Review of a nanobody design against a Spirochaetales CxxC motif-containing protein

The starting design was a nanobody (VHH) that had no well-defined position on its target, a CxxC motif-containing protein from Spirochaetales. All structures and effects described here were predicted by a model, and none was checked by experiment.

Target sequence: MNDKKTFPMTCIICPMGCTMEVTTEGEGANRRVVSVTDNGCKRGPEYVEKELLNPTRTLTTTITVQNGDLTVVPVKTAGEVPKNMLLQCMEVIRRATVKAPIKTGDVLLHDILGTGVNVVSCARVNKK

Starting nanobody: QLQLVESGGGLVQPGGSLRLSCEASGFTVGINNMAWYRQAPGKQRELVAFINFLGSTNYADSVKGRFTISRDNAKNTVYLQMNSLRPEDTAIYYCAKRNYSAFGRPYDYWGKGTPVTVSS

Computed backbone of the complex, before any changes:
């Protein structure tokens, strides 16, 4: 069976903000990008985009903690973000560091990547 | 509430310098895409400089080498350093925050703007 998946992704690296087609292989942590097409092009009929579900997802992962009794804390997006921005959201969270103490529900990052969605803690981390 | 407050504009002679500031509230500058735009009388608003969430920058050709976008995450502020100013740089300068809809389509939130006049 092929592991390849093709999906749209909004480019947020440059000011154009074009929707690209991205093909990936693999699952989970082993997922890799195989190809990107339609970069810089948005000629597809608006109707096609309107007819496709523009899926969103809640993202769950960990964030690095300074001065805590644990070095990481589980986090989630407090709402759904566009699926085509998940990899970029992961890049933001992977680079971020927060300071203990942390309580469950604390907002650790505000408005990730202009989505209107905050990143919140799923657990408590006490100060060292 | 989202808020962008620009300052630092004014009247300057050709060849001079200005530093524009954009103080943000209601969101974290360091994890968002930010931009400076300008609009001269009778012209469309144009992108001047862009800084993405990774800190990489892009500039309009007309300002490359003269203007520098930067940010100070501790102050939640974006800057535009404008050197070697020319009369053609006369415009209202706007700070912008890049937002994305639930469908991933980009749109910008704009500040009120700060006027810059380059004239002898």
């Amino acid at each position: 069976m092929n592991d390849k998946k093709t999906f749209p992704m909004t480019c947020i690296i440059c000011p154009m903000g074009c929707t690209m087609e991205v093909t990936t292989e693999g699952e989970g942590a082993n997922r890799r990008v195989v190809s990107v097409t339609d970069n810089g092009c948005k000629r597809g009929p608006e109707y096609v985009e309107k007819e496709l579900l523009n899926p969103t997802r809640t993202l769950t992962t960990t964030i690095t903690v300074q001065n805590g009794d644990l070095t990481v804390v589980p986090v989630k997006t407090a709402g759904e973000v566009p699926k085509n921005m998940l990899l970029q959201c992961m890049e933001v969270i992977r680079r971020a560091t927060v300071k203990a103490p942390i309580k469950t529900g604390d907002v650790l990052l505000h408005d990730i990547l202009g989505t209107g969605v905050n990143v919140v803690s799923c657990a408590r981390v006490n100060k060292k | 509430q989202l808020q962008l407050v620009e300052s630092g504009g004014g009247l300057v002679q050709p060849g001079g310098s200005l530093r524009l500031s954009c103080e943000a509230s209601g969101f974290t500058v360091g994890i968002n895409n930010m931009a400076w735009y300008r609009q001269a009388p009778g012209k469309q608003r144009e992108l001047v400089a862009f800084i993405n969430f990774l800190g990489s920058t892009n500039y309009a050709d007309s300002v490359k080498g003269r203007f520098t976008i930067s940010r100070d995450n501790a102050k939640n502020t974006v800057y535009l350093q404008m050197n070697s100013l020319r009369p053609e740089d006369t415009a209202i300068y706007y700070c912008a925050k890049r937002n994305y809809s639930a469908f991933g389509r980009p749109y910008d939130y704009w500040g009120k703007g700060t006027p810059v006049t380059v004239s002898s």

Residues are numbered sequentially along each chain, with no antibody numbering scheme. Every swap was made in the nanobody, and each variant was built from and compared with the baseline, the best design up to that point.

The first variant combined R to I at position 98, Y to F at position 100 and R to T at position 105, all in CDR3, and was predicted to bind worse. It removed two positive charges and the tyrosine's hydroxyl group. Neither design could be placed reliably on the target, so contacts could not explain the decline, and the starting design remained the baseline.

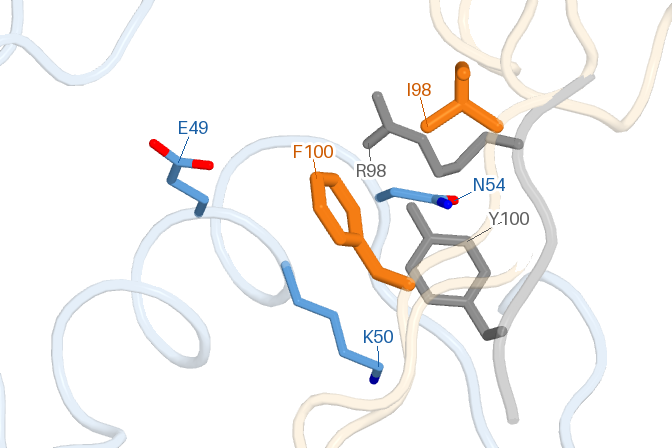
Y to F at position 100 and R to I at position 98 near target E49, K50 and N54, with the old binder laid onto the new pose (old side chains gray, new ones orange, target residues blue). Throughout, dashed lines are the polar contacts of just the one model drawn; the text counts only contacts that most of the models share.

With I to T at position 31 in CDR1 and F to S at position 50 in CDR2, computed binding went up. The nanobody now settled into a defined site, where its T31 lay against target V92 and L109 and formed a backbone-to-backbone hydrogen bond with target L113. Binder S50 made no consistent contact, so any benefit from removing that aromatic ring was probably indirect. Neither swap could be credited separately, and both entered the baseline.

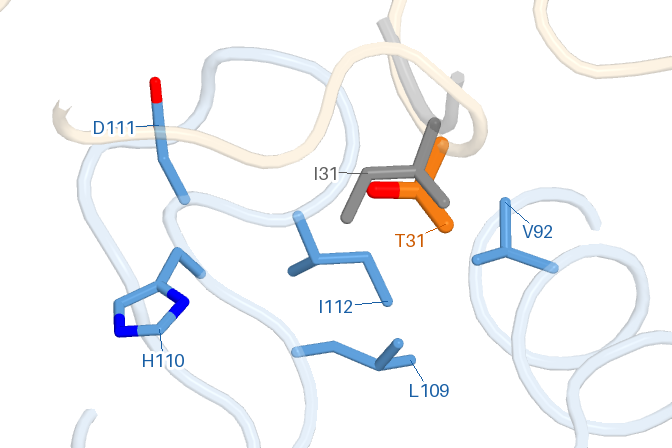
I to T at position 31, beside target V92 and L109 through I112.

Swapping F to N at position 53, A to T at position 102 and F to S at position 103 made the nanobody far less likely to bind, by the model. In the baseline, F53 in CDR2 had rested on target Q88, V92 and L113. In CDR3, F103 had leaned on target N54, which binder A102 only grazed. The variant had no dependable placement, plausibly because small polar side chains could not replace the surface supplied by the two rings. It was discarded.

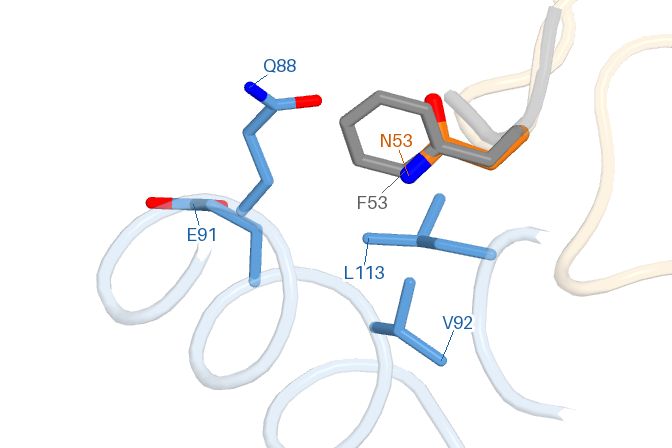
F to N at position 53, with the variant laid onto the earlier pose near target Q88, E91, V92 and L113.

The pairing of L to F at position 54 and F to N at position 103 was predicted to be damaging. Binder L54 in CDR2 had lain against target R95, and binder F103 against target N54, but after the swaps the model could not settle on an arrangement. Either a poorly fitting ring at 54 or a missing ring at 103 could have been responsible. Neither swap was kept.

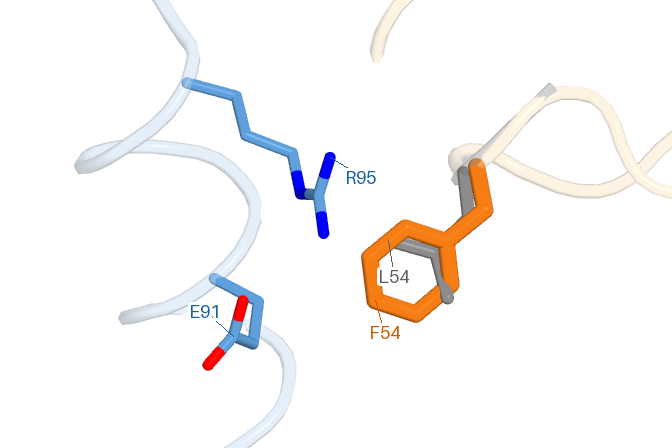
L to F at position 54, near target E91 and R95.

On its own, F to W at position 53 lowered computed binding. The phenylalanine had covered target Q88, V92 and L113, whereas the tryptophan variant had no clear binding position. This baseline apparently did not accommodate the larger ring, and F53 stayed.

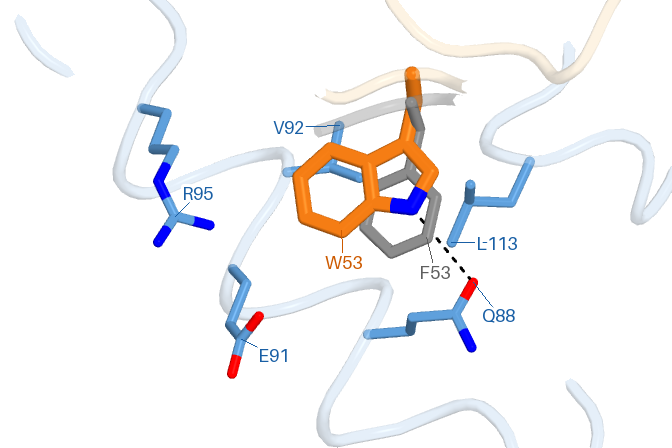
F to W at position 53, among target Q88, E91, V92, R95 and L113.

A variant with N to V at position 99 in CDR3 was predicted to bind much worse. The asparagine had only brushed target D111 and G114, yet with valine the defined pose disappeared. Such light contacts did not explain so large an effect, although a branched, nonpolar residue might have altered the shape of the loop. The baseline kept N99.

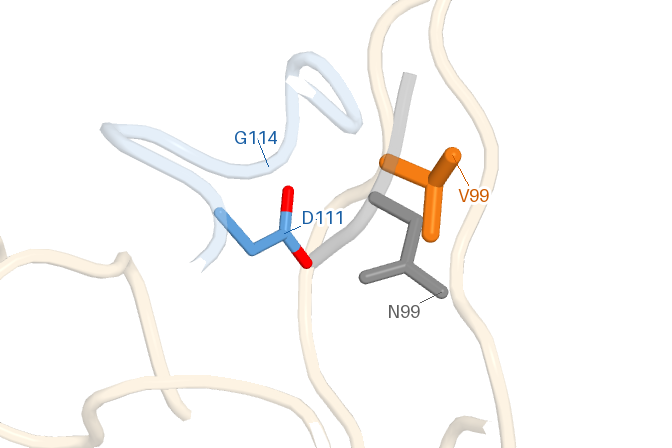
N to V at position 99, near target D111 and G114.

After T to D at position 28 in CDR1, computed binding fell sharply. The threonine had hydrogen-bonded to the backbone of target H110 through both its own backbone and its side chain. The aspartate variant could not be positioned with confidence, leaving no new contacts to interpret, and it was set aside.

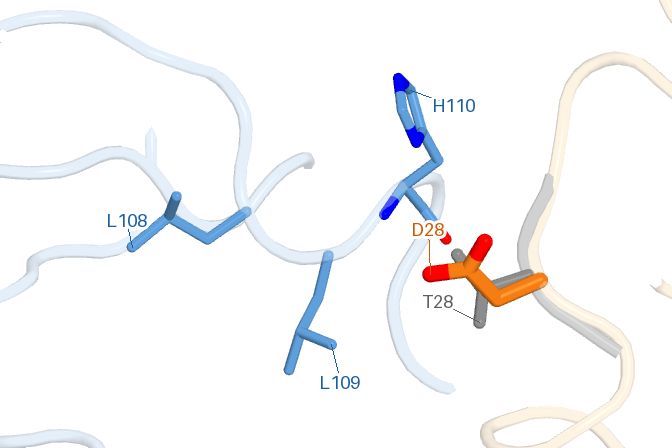
T to D at position 28, with the variant laid onto the earlier pose beside target L108, L109 and H110.

The next variant combined T to D at position 28, T to I at position 31 and A to S at position 102, and it was far more likely to bind, by the model. Binder D28 retained the hydrogen bonds to the backbone of target H110, and also bonded to its side chain and packed against it. The restored I31 kept the contacts with target V92, L109 and L113 and reached I112 as well, a natural fit for a larger hydrocarbon side chain on a nonpolar patch. Binder S102 only skimmed target K50 and T56, much as alanine had skimmed target N54.

All three swaps entered the baseline. Because aspartate alone had been strongly unfavorable in the model, its value appeared to depend on its companions. Fuller packing by I31 may have held CDR1 where D28 could engage the histidine, though no variant isolated that effect.

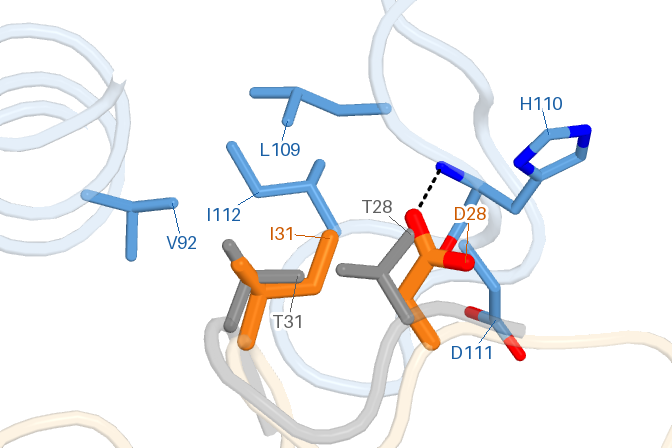
T to I at position 31 and T to D at position 28, alongside target V92 and L109 through I112.

Together, I to Y at position 31, N to D at position 99 and D to L at position 108 were predicted to be highly damaging. Binder I31 had nestled among target V92, L109 and I112, binder N99 had sat at the edge of target D111 and G114, and binder D108 in CDR3 had made no lasting contact. No reliable pose remained. Tyrosine may have crowded the nonpolar patch, or the new aspartate may have repelled target D111. The baseline was unchanged.

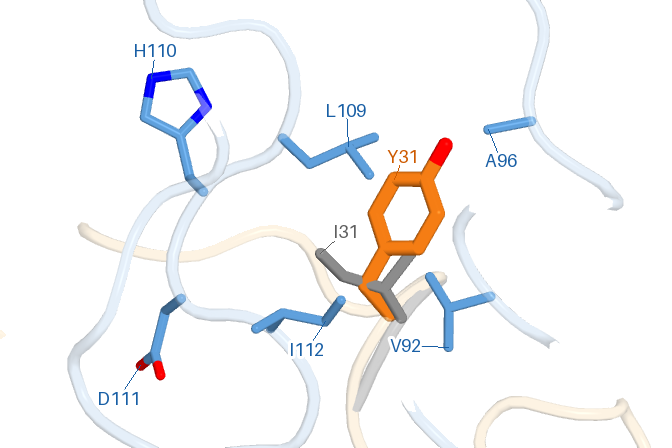
I to Y at position 31, with the variant laid onto the earlier pose near target V92, A96 and L109 through I112.

Changing D to K at position 28 and L to Y at position 54 sent computed binding steeply down. The old residues had engaged target H110 and R95, respectively, and the variant had no settled position. Lysine could not accept a side-chain hydrogen bond as aspartate could, but the bulky tyrosine might also have contributed. Both swaps were dropped.

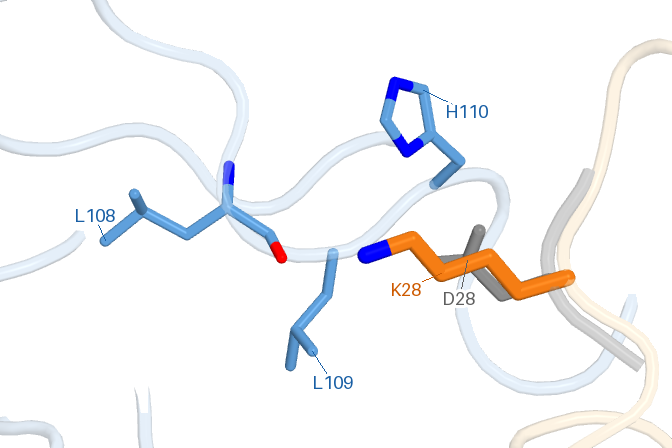
D to K at position 28, with the variant laid onto the earlier pose beside target L108, L109 and H110.

A variant carrying D to T at position 28, N to Q at position 32 and S to A at position 102 was predicted to bind far worse. It still had a defined pose, but its T28 made only glancing contact with target H110, without the hydrogen bonds. Binder Q32 preserved the bonds that N32 had made to the backbone of target D111 and G114, while losing its packing against L113. Binder F27 also lost its packing against target D111, and binder A102 remained marginal, near target T56 and P82. The pattern suggested a general loosening of CDR1, and the variant was not kept.

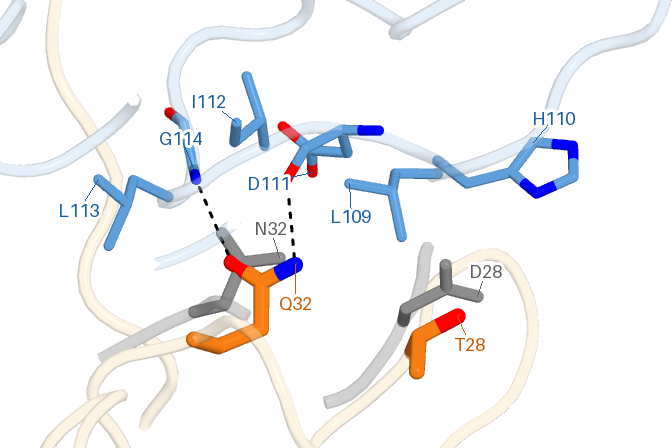
N to Q at position 32 and D to T at position 28, along target L109 through G114.

The single swap of D to N at position 28 left the nanobody less likely to bind, by the model. Asparagine maintained the bonds to the backbone of target H110 but no longer packed against it or bonded to its side chain. Since the two residues are nearly the same size, the carboxylate seemed the better partner for histidine in this setting. D28 stayed.

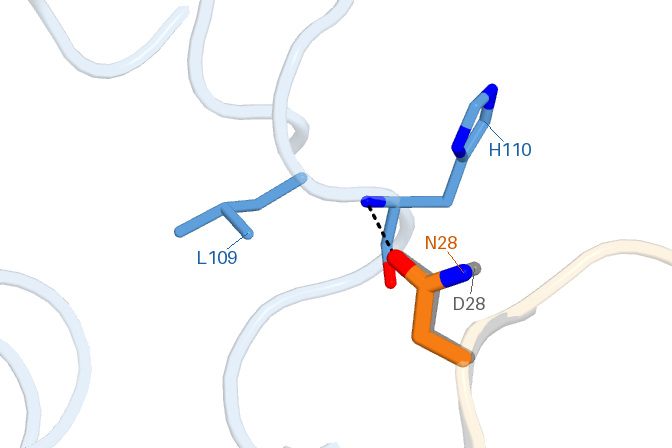
D to N at position 28, next to target L109 and H110.

Combining F to L at position 27 in CDR1, D to S at position 28 and L to Y at position 54 greatly reduced computed binding. The baseline residues had contacted target D111, H110 and R95, respectively, and the variant could not be placed reliably. No single swap could be blamed, and none was kept.

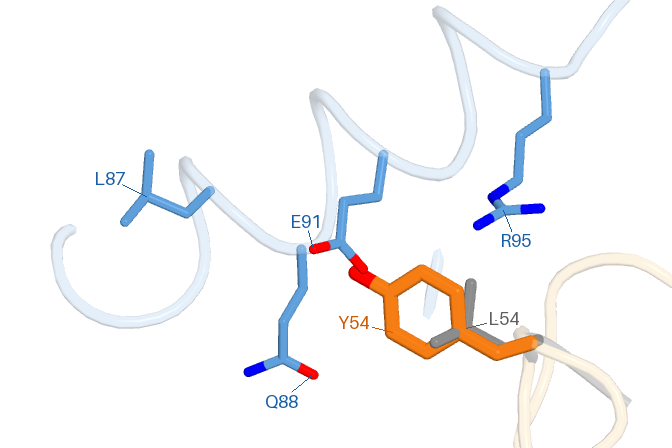
L to Y at position 54, with the variant laid onto the earlier pose near target L87, Q88, E91 and R95.

With F to Y at position 27, computed binding went down. Tyrosine still lay against target D111, but binder D28 lost its hydrogen bond to the side chain of target H110, perhaps because the added hydroxyl shifted the loop. F27 was retained.

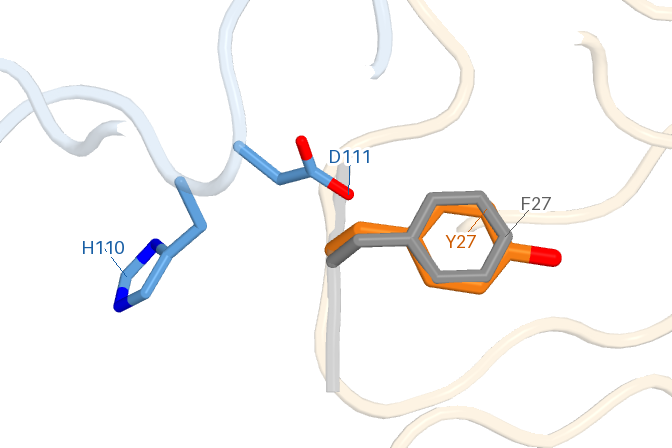
F to Y at position 27, beside target H110 and D111.

The swap of F to W at position 53, now on the baseline carrying D28, I31 and S102, was predicted to be advantageous. Tryptophan kept the packing with target V92 and L113, gave up Q88, and reached E91 and R95 along the helix. Given its earlier result, the larger ring seemed to need the setting created by the intervening swaps. W53 joined the baseline.

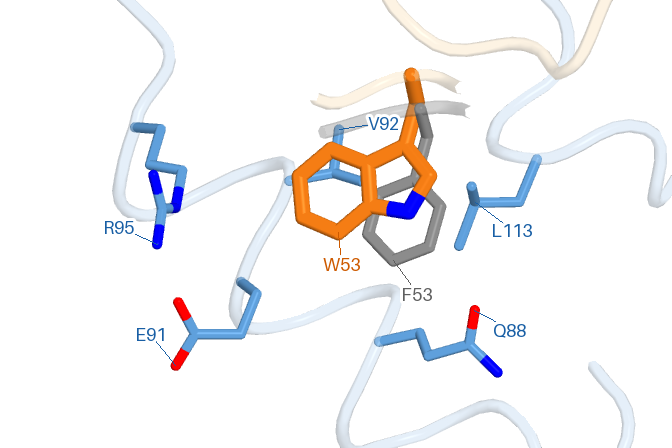
F to W at position 53, with target Q88, E91, V92, R95 and L113.

A variant with F to L at position 27 and L to I at position 54 was predicted to bind much worse. The old side chains had rested on target D111 and R95, and the defined pose vanished without them. Both replacements were hydrophobic, so shape probably mattered at one or both sites. Neither was adopted.

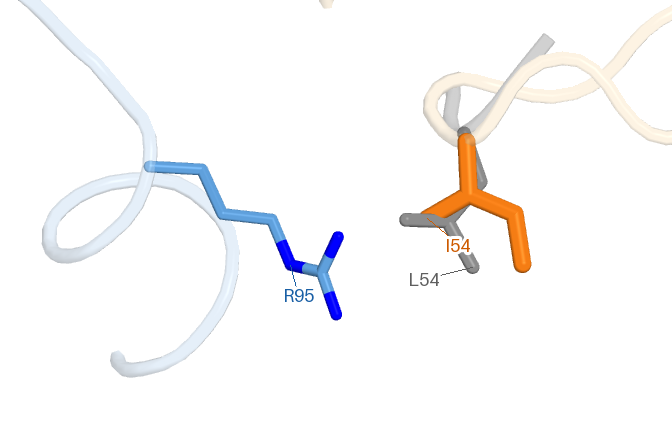
L to I at position 54, with the variant laid onto the earlier pose beside target R95.

The best design overall differed from the start by T to D at position 28, F to S at position 50, F to W at position 53 and A to S at position 102. It had a confidently modelled interface and was predicted to bind far better than the start.

Final nanobody: QLQLVESGGGLVQPGGSLRLSCEASGFDVGINNMAWYRQAPGKQRELVASINWLGSTNYADSVKGRFTISRDNAKNTVYLQMNSLRPEDTAIYYCAKRNYSSFGRPYDYWGKGTPVTVSS

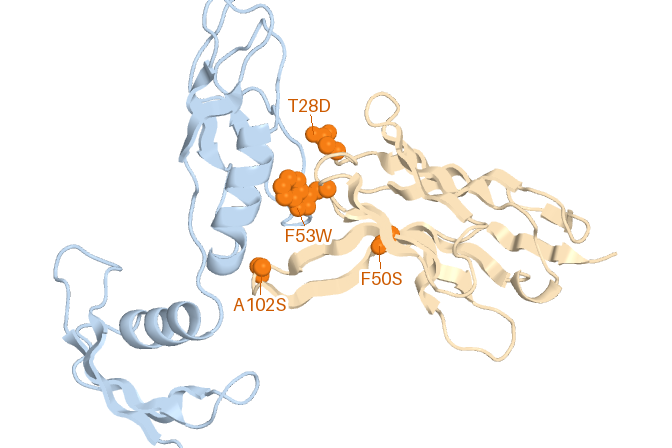
The whole final complex, with the target pale blue, the binder pale orange and the side chains that differ from the start as orange spheres.

The predictions favored a CDR1 laid along the target loop from L109 to G114, with phenylalanine at 27 against target D111, aspartate at 28 bonding to target H110, isoleucine at 31 on the nonpolar patch, and asparagine at 32 bonding to the target backbone. In CDR2, they favored tryptophan at 53 and leucine at 54 against the target helix around V92 and R95. From CDR3, K97 formed a salt bridge with target D111, Y100 lay on target M85 and bonded to the backbone of G114, and F103 covered target N54. The predictions argued against valine at 99, tyrosine at 27 and asparagine at 28 and, less certainly because the swaps were combined, against removing the interface rings or replacing binder L54. D28 and W53 were favored only in designs that also carried I31 and S102.